The target was the TubC N-terminal docking domain-containing protein from Marinobacter.

Target sequence: MSALAYLHEHGLQAESLPGDRIAVWPGEAITPALERWIAEHKPEIVSELRKSAAPAEKKNQNPHAILLKMAEQLQASPAILRALLDSDDMQDIAEGVISRAHLLAYFRQMYTP

Starting minibinder: MSLKELLLSIMEKKGYKEYAKDVIELIENLSKYVRLGNFLEVGDYDDSLDLKTQIKEYKRIIFVLETNPEVRKIYKEIFKEALKELN

Predicted complex (target, then binder):
């Protein structure tokens, strides 16, 4: 069973981050035992994510398009989500400094429909 | 020069000394497992990375962890100044 398949079996999603880091969500499904497993298998998870994410990961992104998709996912107004960000945030999203997982986590904290 | 030394220097210049302990604590206590709202970020802090890359890692973490608008603005100002000094 691949490392990503193991994560998916536990209801988890994963995304690669710069510097060989990874993001795994949802956090409430991650037990202490799963935390250790993820740390032990980080190289495998990174390798598998690199294969699946390569076409999309390195491009400059349109932050407005990302916000529209997230507004749909969160059933929220794009204008309300945009108001939670400043121009520095928008630039960081475009450059990939702030990942989609981080952006979603921020919106879930700041916005409750 | 380390990221800690760079950020401390900037905070003294800008008058943000009272935030220095929080920033140093974050840098010194960053674990393999950082819980960021609804997800877990996994990886070791790697001080062998160039300073610009290290700043990007902390910008990402602070973006989720710090919800106080006044404090977020200070961190963003400190990181902007750090990136300017590295150029």
């Amino acid at each position: 069973m691949s490392a990503l398949a193991y994560l998916h079996e536990h209801g988890l999603q994963a995304e690669s981050l710069p510097g060989d880091r990874i993001a795994v969500w949802p956090g409430e499904a991650i037990t202490p035992a799963l935390e250790r497993w993820i740390a032990e298998h980080k190289p495998e998870i990174v390798s598998e994510l690199r294969k699946s994410a390569a076409p999309a990961e390195k491009k400059n992104q349109n932050p407005h398009a990302i916000l529209l998709k997230m507004a749909e996912q969160l059933q929220a107004s794009p204008a309300i989500l945009r108001a939670l960000l400043d121009s520095d945030d928008m630039q960081d999203i475009a450059e990939g400094v702030i990942s989609r997982a981080h952006l979603l986590a921020y919106f879930r904290q700041m916005y409750t429909p | 020069m380390s990221l800690k030394e760079l950020l401390l220097s900037i905070m003294e210049k800008k008058g943000y000394k009272e935030y220095a302990k929080d920033v140093i604590e974050l840098i010194e206590n960053l674990s393999k497992y950082v819980r960021l709202g609804n997800f877990l970020e996994v990886g070791d802090y790697d001080d062998s990375l160039d300073l610009k890359t290290q700043i990007k890692e902390y910008k990402r973490i602070i973006f989720v962890l710090e919800t106080n608008p006044e404090v977020r603005k200070i961190y963003k100002e400190i990181f902007k100044e750090a990136l300017k000094e590295l150029n």

Every structure and outcome here reflects a computed view of the interface, not a laboratory measurement.

The first step, I10N in the binder's first helix, was predicted to be deleterious. Neither residue made steady contact with the target, but binder E41 lost its hydrogen bond to target H102, and binder L40 its packing against target E35. Exchanging a hydrophobic side chain for a polar one may have disturbed the binder's own fold. The starting design remained the incumbent.

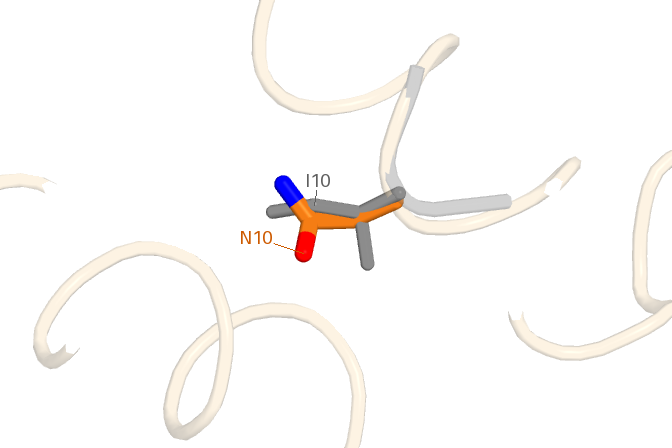
I10N, with the old side chain gray and the new one orange; target residues, blue in other close-ups, are too distant to appear. Each close-up shows one of several predicted models, with close polar atoms joined by dashes; only those that persist from model to model count as bonds in the text.

Next, G37L in a loop and L40F in the second strand together weakened predicted binding. Binder L40 had paired its backbone with target V24 and rested against target I30 and E35. In a shifted pose, the phenylalanine only grazed target I38 and K42, while the new leucine met target A23. Neither replacement could be blamed alone, and both were dropped.

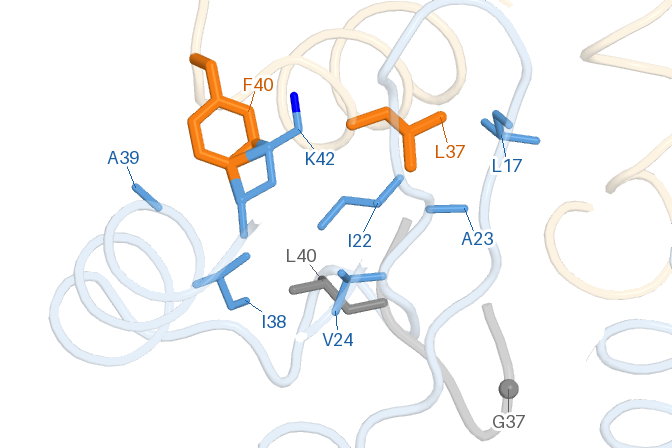
G37L and L40F near target A23, V24, I38 and K42, with the old binder laid onto the new pose.

R72E, in the fourth helix, was expected to hurt. The arginine had lain against target Y106, which the glutamate hardly reached. Lost packing, or a negative charge near target D89, could account for the result. The arginine stayed.

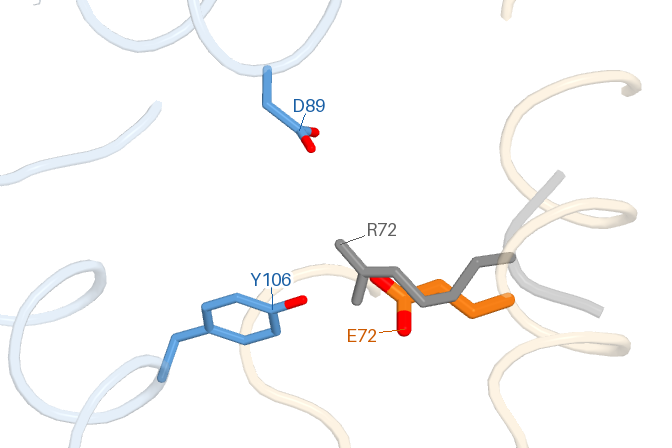
R72E beside target D89 and Y106.

With V64Y in the third helix, the modelled interface deteriorated. Tyrosine kept valine's contacts with target H102, A105 and Q109 and added Y106, but contacts rearranged elsewhere, with binder F39 leaving target A23. Accommodating the ring may have cost more than it gained, and the incumbent stood.

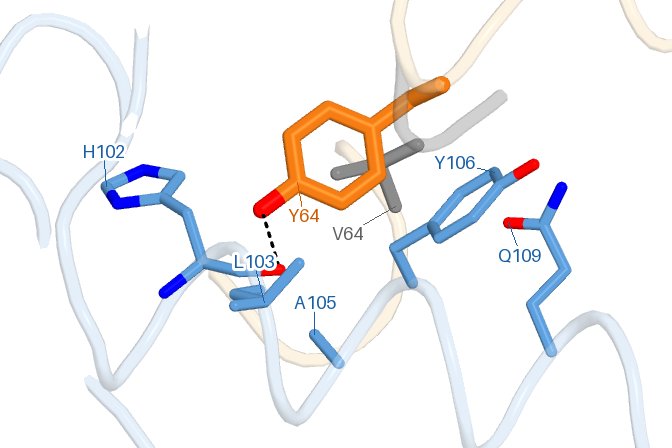
V64Y among target H102, A105, Y106 and Q109.

L40E made predicted binding far weaker and was discarded. The variant could not be placed reliably on the target, so its contacts were unknown. Leucine had fitted against target I30 and E35; glutamate would plausibly suit neither the hydrophobic neighbor nor the acidic one.

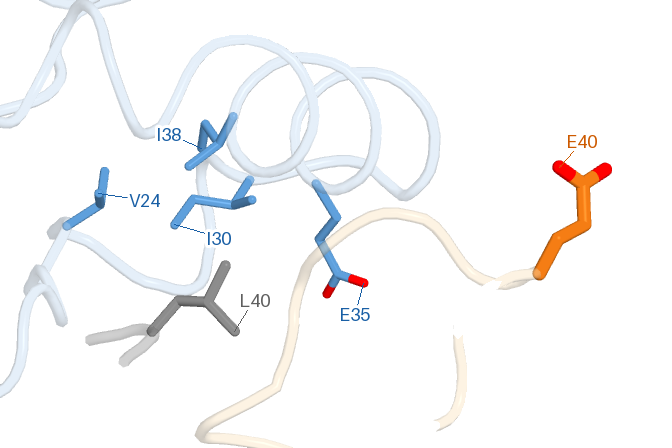
L40E laid onto the earlier pose, with target V24, I30, E35 and I38.

The pair F63G and K76E was predicted to be strongly deleterious and left the pose uncertain. In the incumbent, third-helix F63 nestled among target L85, D89, I98, H102, L103 and Y106, while fourth-helix K76 formed salt bridges with target D86 and D89. Removing the ring, reversing the charge, or both could have been responsible. Neither was kept.

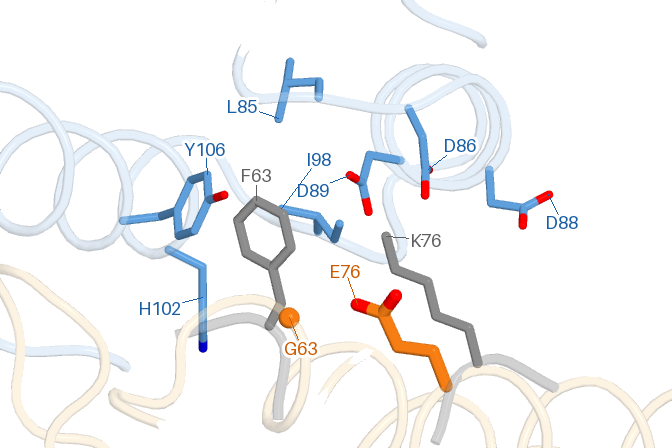
F63G and K76E laid onto the earlier pose, with target L85, D86, D89, I98 and Y106.

K80Y, further along the fourth helix, was expected to hurt greatly and was rejected. The lysine had formed a salt bridge with target D88, and no dependable pose emerged with tyrosine. This suggested that matching the target's acidic patch mattered, although poor tolerance of the ring was also possible.

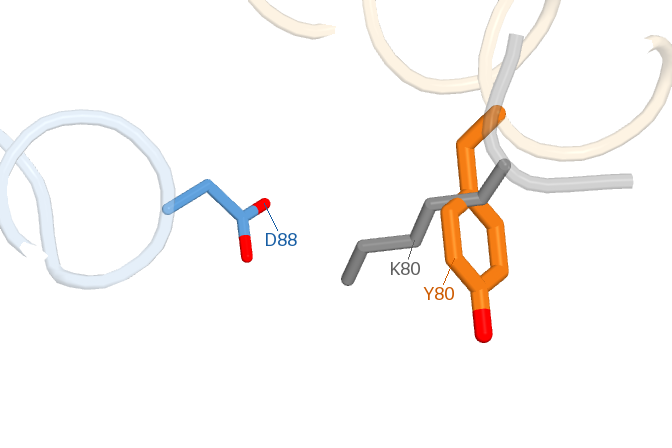
K80Y with target D88.

Under Y45E and F63Y, the modelled interface deteriorated sharply. Binder loop position 45 lost its faint contact with target R21. The new tyrosine hydrogen-bonded to target D89 and D92 but lacked phenylalanine's packing against target L85, H102 and L103. Its hydroxyl may have drawn the ring out of that pocket, though the two effects were not separated. The incumbent was unchanged.

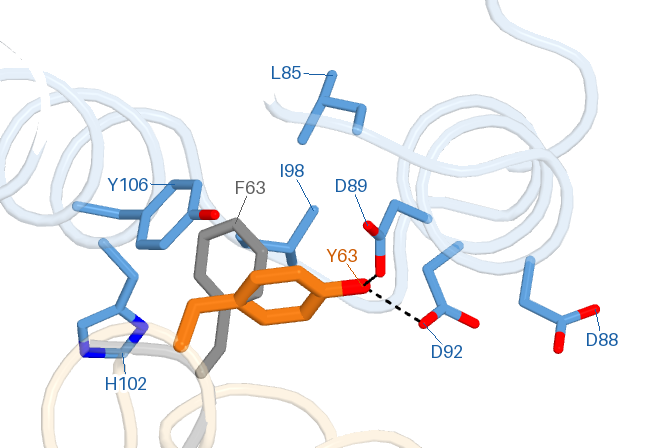
F63Y among target L85, D89, D92, I98, H102 and Y106.

Combining N38R with E57P made predicted binding much weaker, with no trustworthy pose. Binder loop residue N38 had touched target P26 and made a backbone hydrogen bond with target G27, while binder E57 had leaned on target R21. Proline could have distorted the third helix, or arginine could have fitted the loop poorly. Both were set aside.

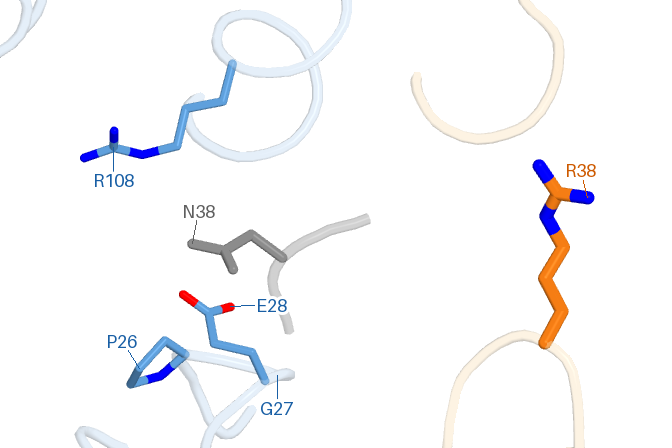
N38R laid onto the earlier pose, near target P26, G27, E28 and R108.

M11F and D44E together were predicted to be beneficial, and this design became the incumbent. Position 11, in the binder's first helix, still had no steady target contact, and loop position 44 still only brushed target R21. Binder R60 gained a hydrogen bond to the backbone of target P18, but the contacts did not clearly explain the improvement.

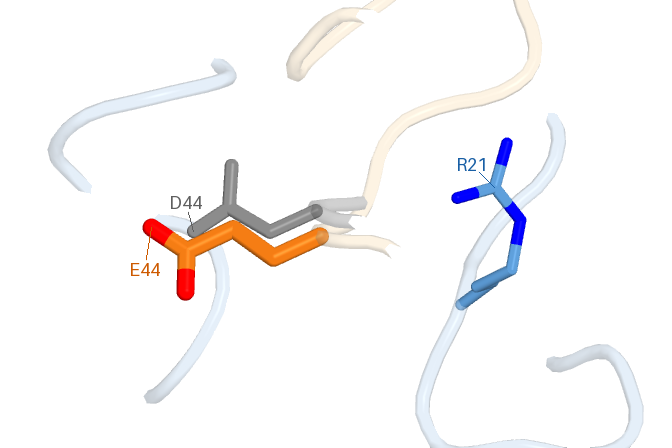
D44E beside target R21.

On that background, E57F with F63K was expected to hurt severely, and the pair was dropped. Binder E57 had only skimmed target P18 and G19, whereas binder F63 had occupied the pocket lined by target L85, I98, L103 and Y106. Putting a charge there was a plausible cause, but the pose was unreliable and neither replacement was tested alone.

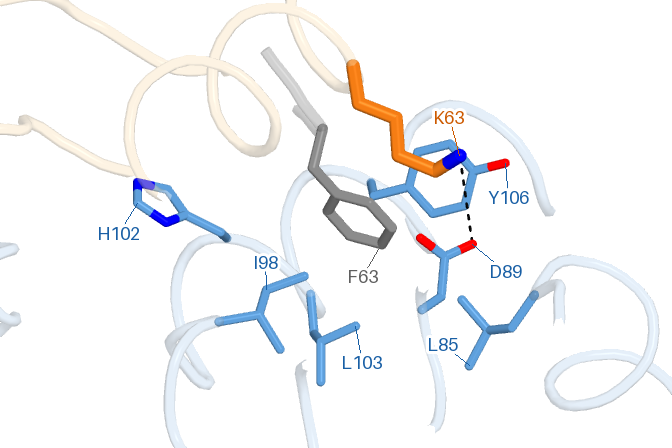
F63K with target L85, D89, I98, L103 and Y106.

With E41Y in the second strand, the modelled interface improved. Tyrosine gave up glutamate's salt bridge to target R21, yet retained packing against target L17 and a hydrogen bond to target H102, and added contact with target A23. A ring with a polar tip appeared to suit this partly hydrophobic surface. The replacement was carried forward.

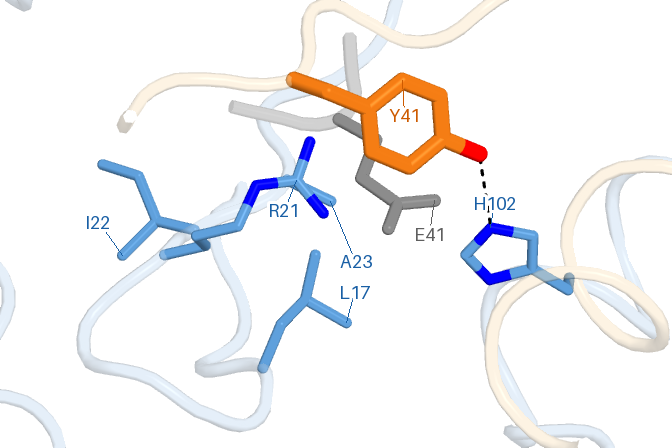
E41Y among target L17, R21, A23 and H102.

G43W, in the loop just beyond that strand, left predicted binding far weaker. Glycine's backbone had hydrogen-bonded to target R21; tryptophan packed against that arginine instead. The loop probably needed glycine's small size or backbone freedom, and the incumbent retained it.

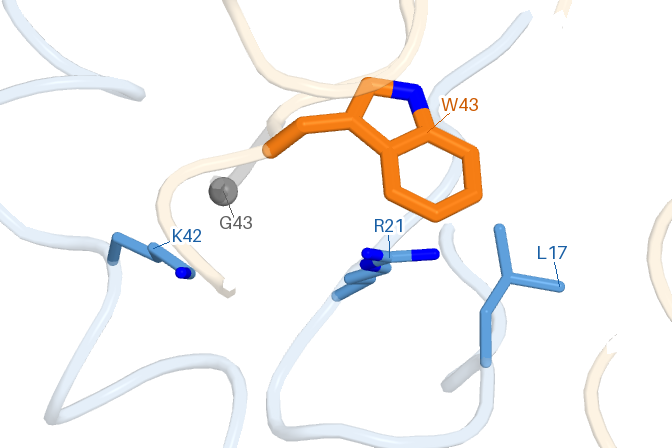
G43W near target L17, R21 and K42.

The step combining L30I and R60A was predicted to be deleterious and was not adopted. Binder loop position 30 scarcely reached target R21 either way. In the binder's third helix, R60 had lain against target L17 and H102 and hydrogen-bonded to the backbones of target G96 and V97; alanine kept only the H102 contact. That loss seemed the likelier cause, though it was not isolated.

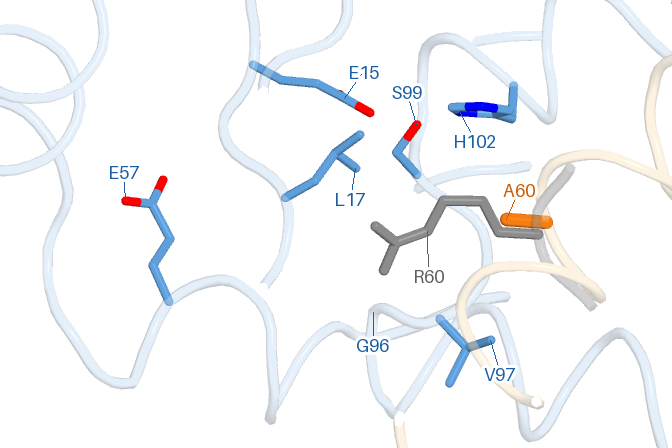
R60A with target L17, G96, V97 and H102.

L40F, now tried alone, was predicted to be neutral, so leucine stayed. Phenylalanine preserved the backbone bond to target V24 and the packing against target I30 and E35, and also reached target I38. The earlier setback with G37L might therefore have arisen from that replacement or the combination, although the incumbent had since changed.

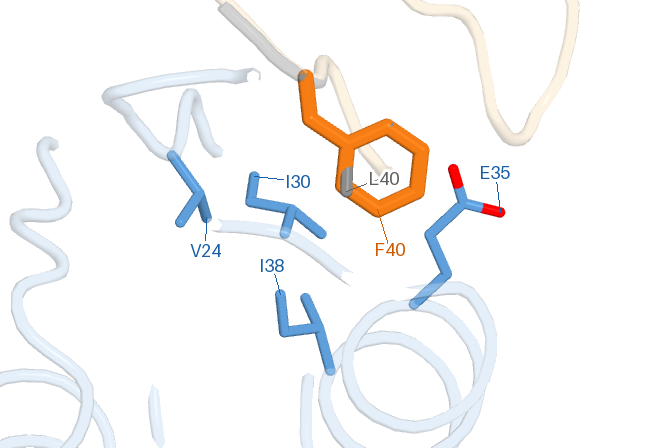
L40F among target V24, I30, E35 and I38.

When V42A and K76L were combined, the modelled interface deteriorated greatly, and no reliable pose was found. Binder V42, in the second strand, had paired its backbone with target I22 and rested against target I22 and K42, while binder K76 had bridged target D86 and D89. Trimming the hydrophobic side chain or removing the positive charge could each have contributed. The incumbent kept both original residues.

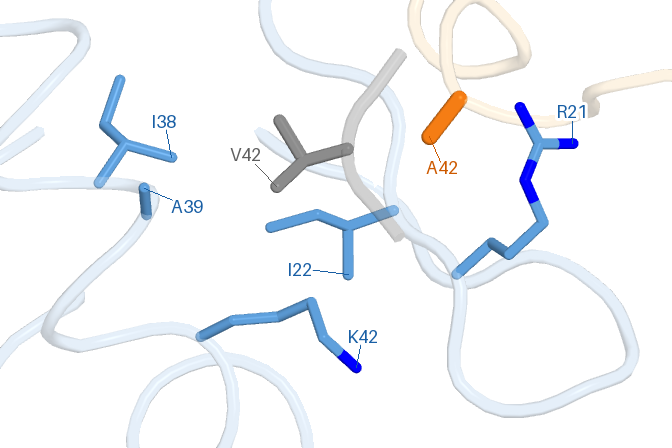
V42A laid onto the earlier pose, with target I22, I38, A39 and K42.

With Y45D and K56S, predicted binding was stronger, and both were kept. Aspartate formed a salt bridge with target R21, which tyrosine had merely grazed, while serine maintained lysine's contact from the third helix to target V97. Binder L49 and E57 also gained packing along target L17 to G19. The new charge pair was an appealing explanation, but the credit could not be divided, and glutamate at position 45 had earlier made no such bridge.

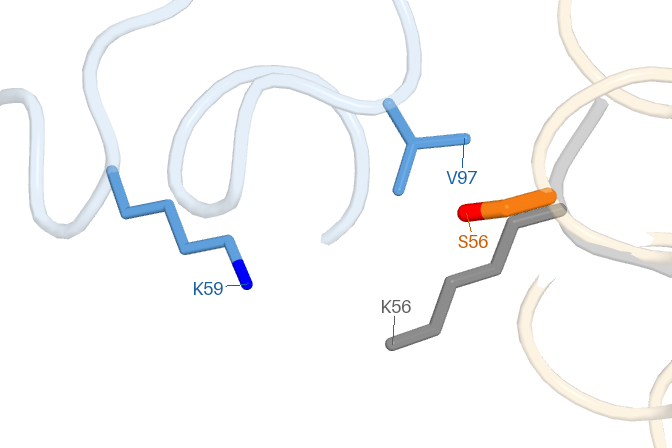
K56S beside target K59 and V97.

This last incumbent was the best design overall. It carried M11F, E41Y, D44E, Y45D and K56S, its interface was confidently modelled, and its predicted binding was far stronger than that of the starting design.

Final minibinder: MSLKELLLSIFEKKGYKEYAKDVIELIENLSKYVRLGNFLYVGEDDDSLDLKTQISEYKRIIFVLETNPEVRKIYKEIFKEALKELN

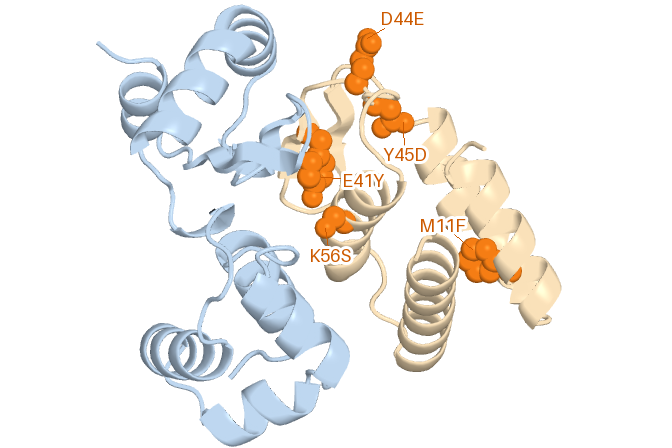
The whole final complex, with the target pale blue, the binder pale orange and the side chains that differ from the start as orange spheres.

Against this target, the predictions favored a binder strand whose backbone paired with target I22 and V24. Along it, they favored leucine or phenylalanine at position 40, tyrosine at 41 reaching target L17, A23 and H102, and glycine at 43, with valine retained at 42. From the binder's third helix, the best models placed F63 in the largely hydrophobic pocket of target L85, I98, L103 and Y106, a compact valine at 64, and R60 against the backbones of target G96 and V97. They also matched the target's charges, with binder K76 and K80 facing target D86, D88 and D89, binder R72 lying nearby on target Y106, and binder D45 and E57 meeting target R21.

The predictions disfavored glutamate at binder positions 40 and 72, bulky rings at 43, 64 and 80, and a polar asparagine at 10, away from the interface. Replacing binder V42, R60, F63 or K76 also went with weaker predicted binding, although each was changed only alongside another residue, so their individual importance remained an inference.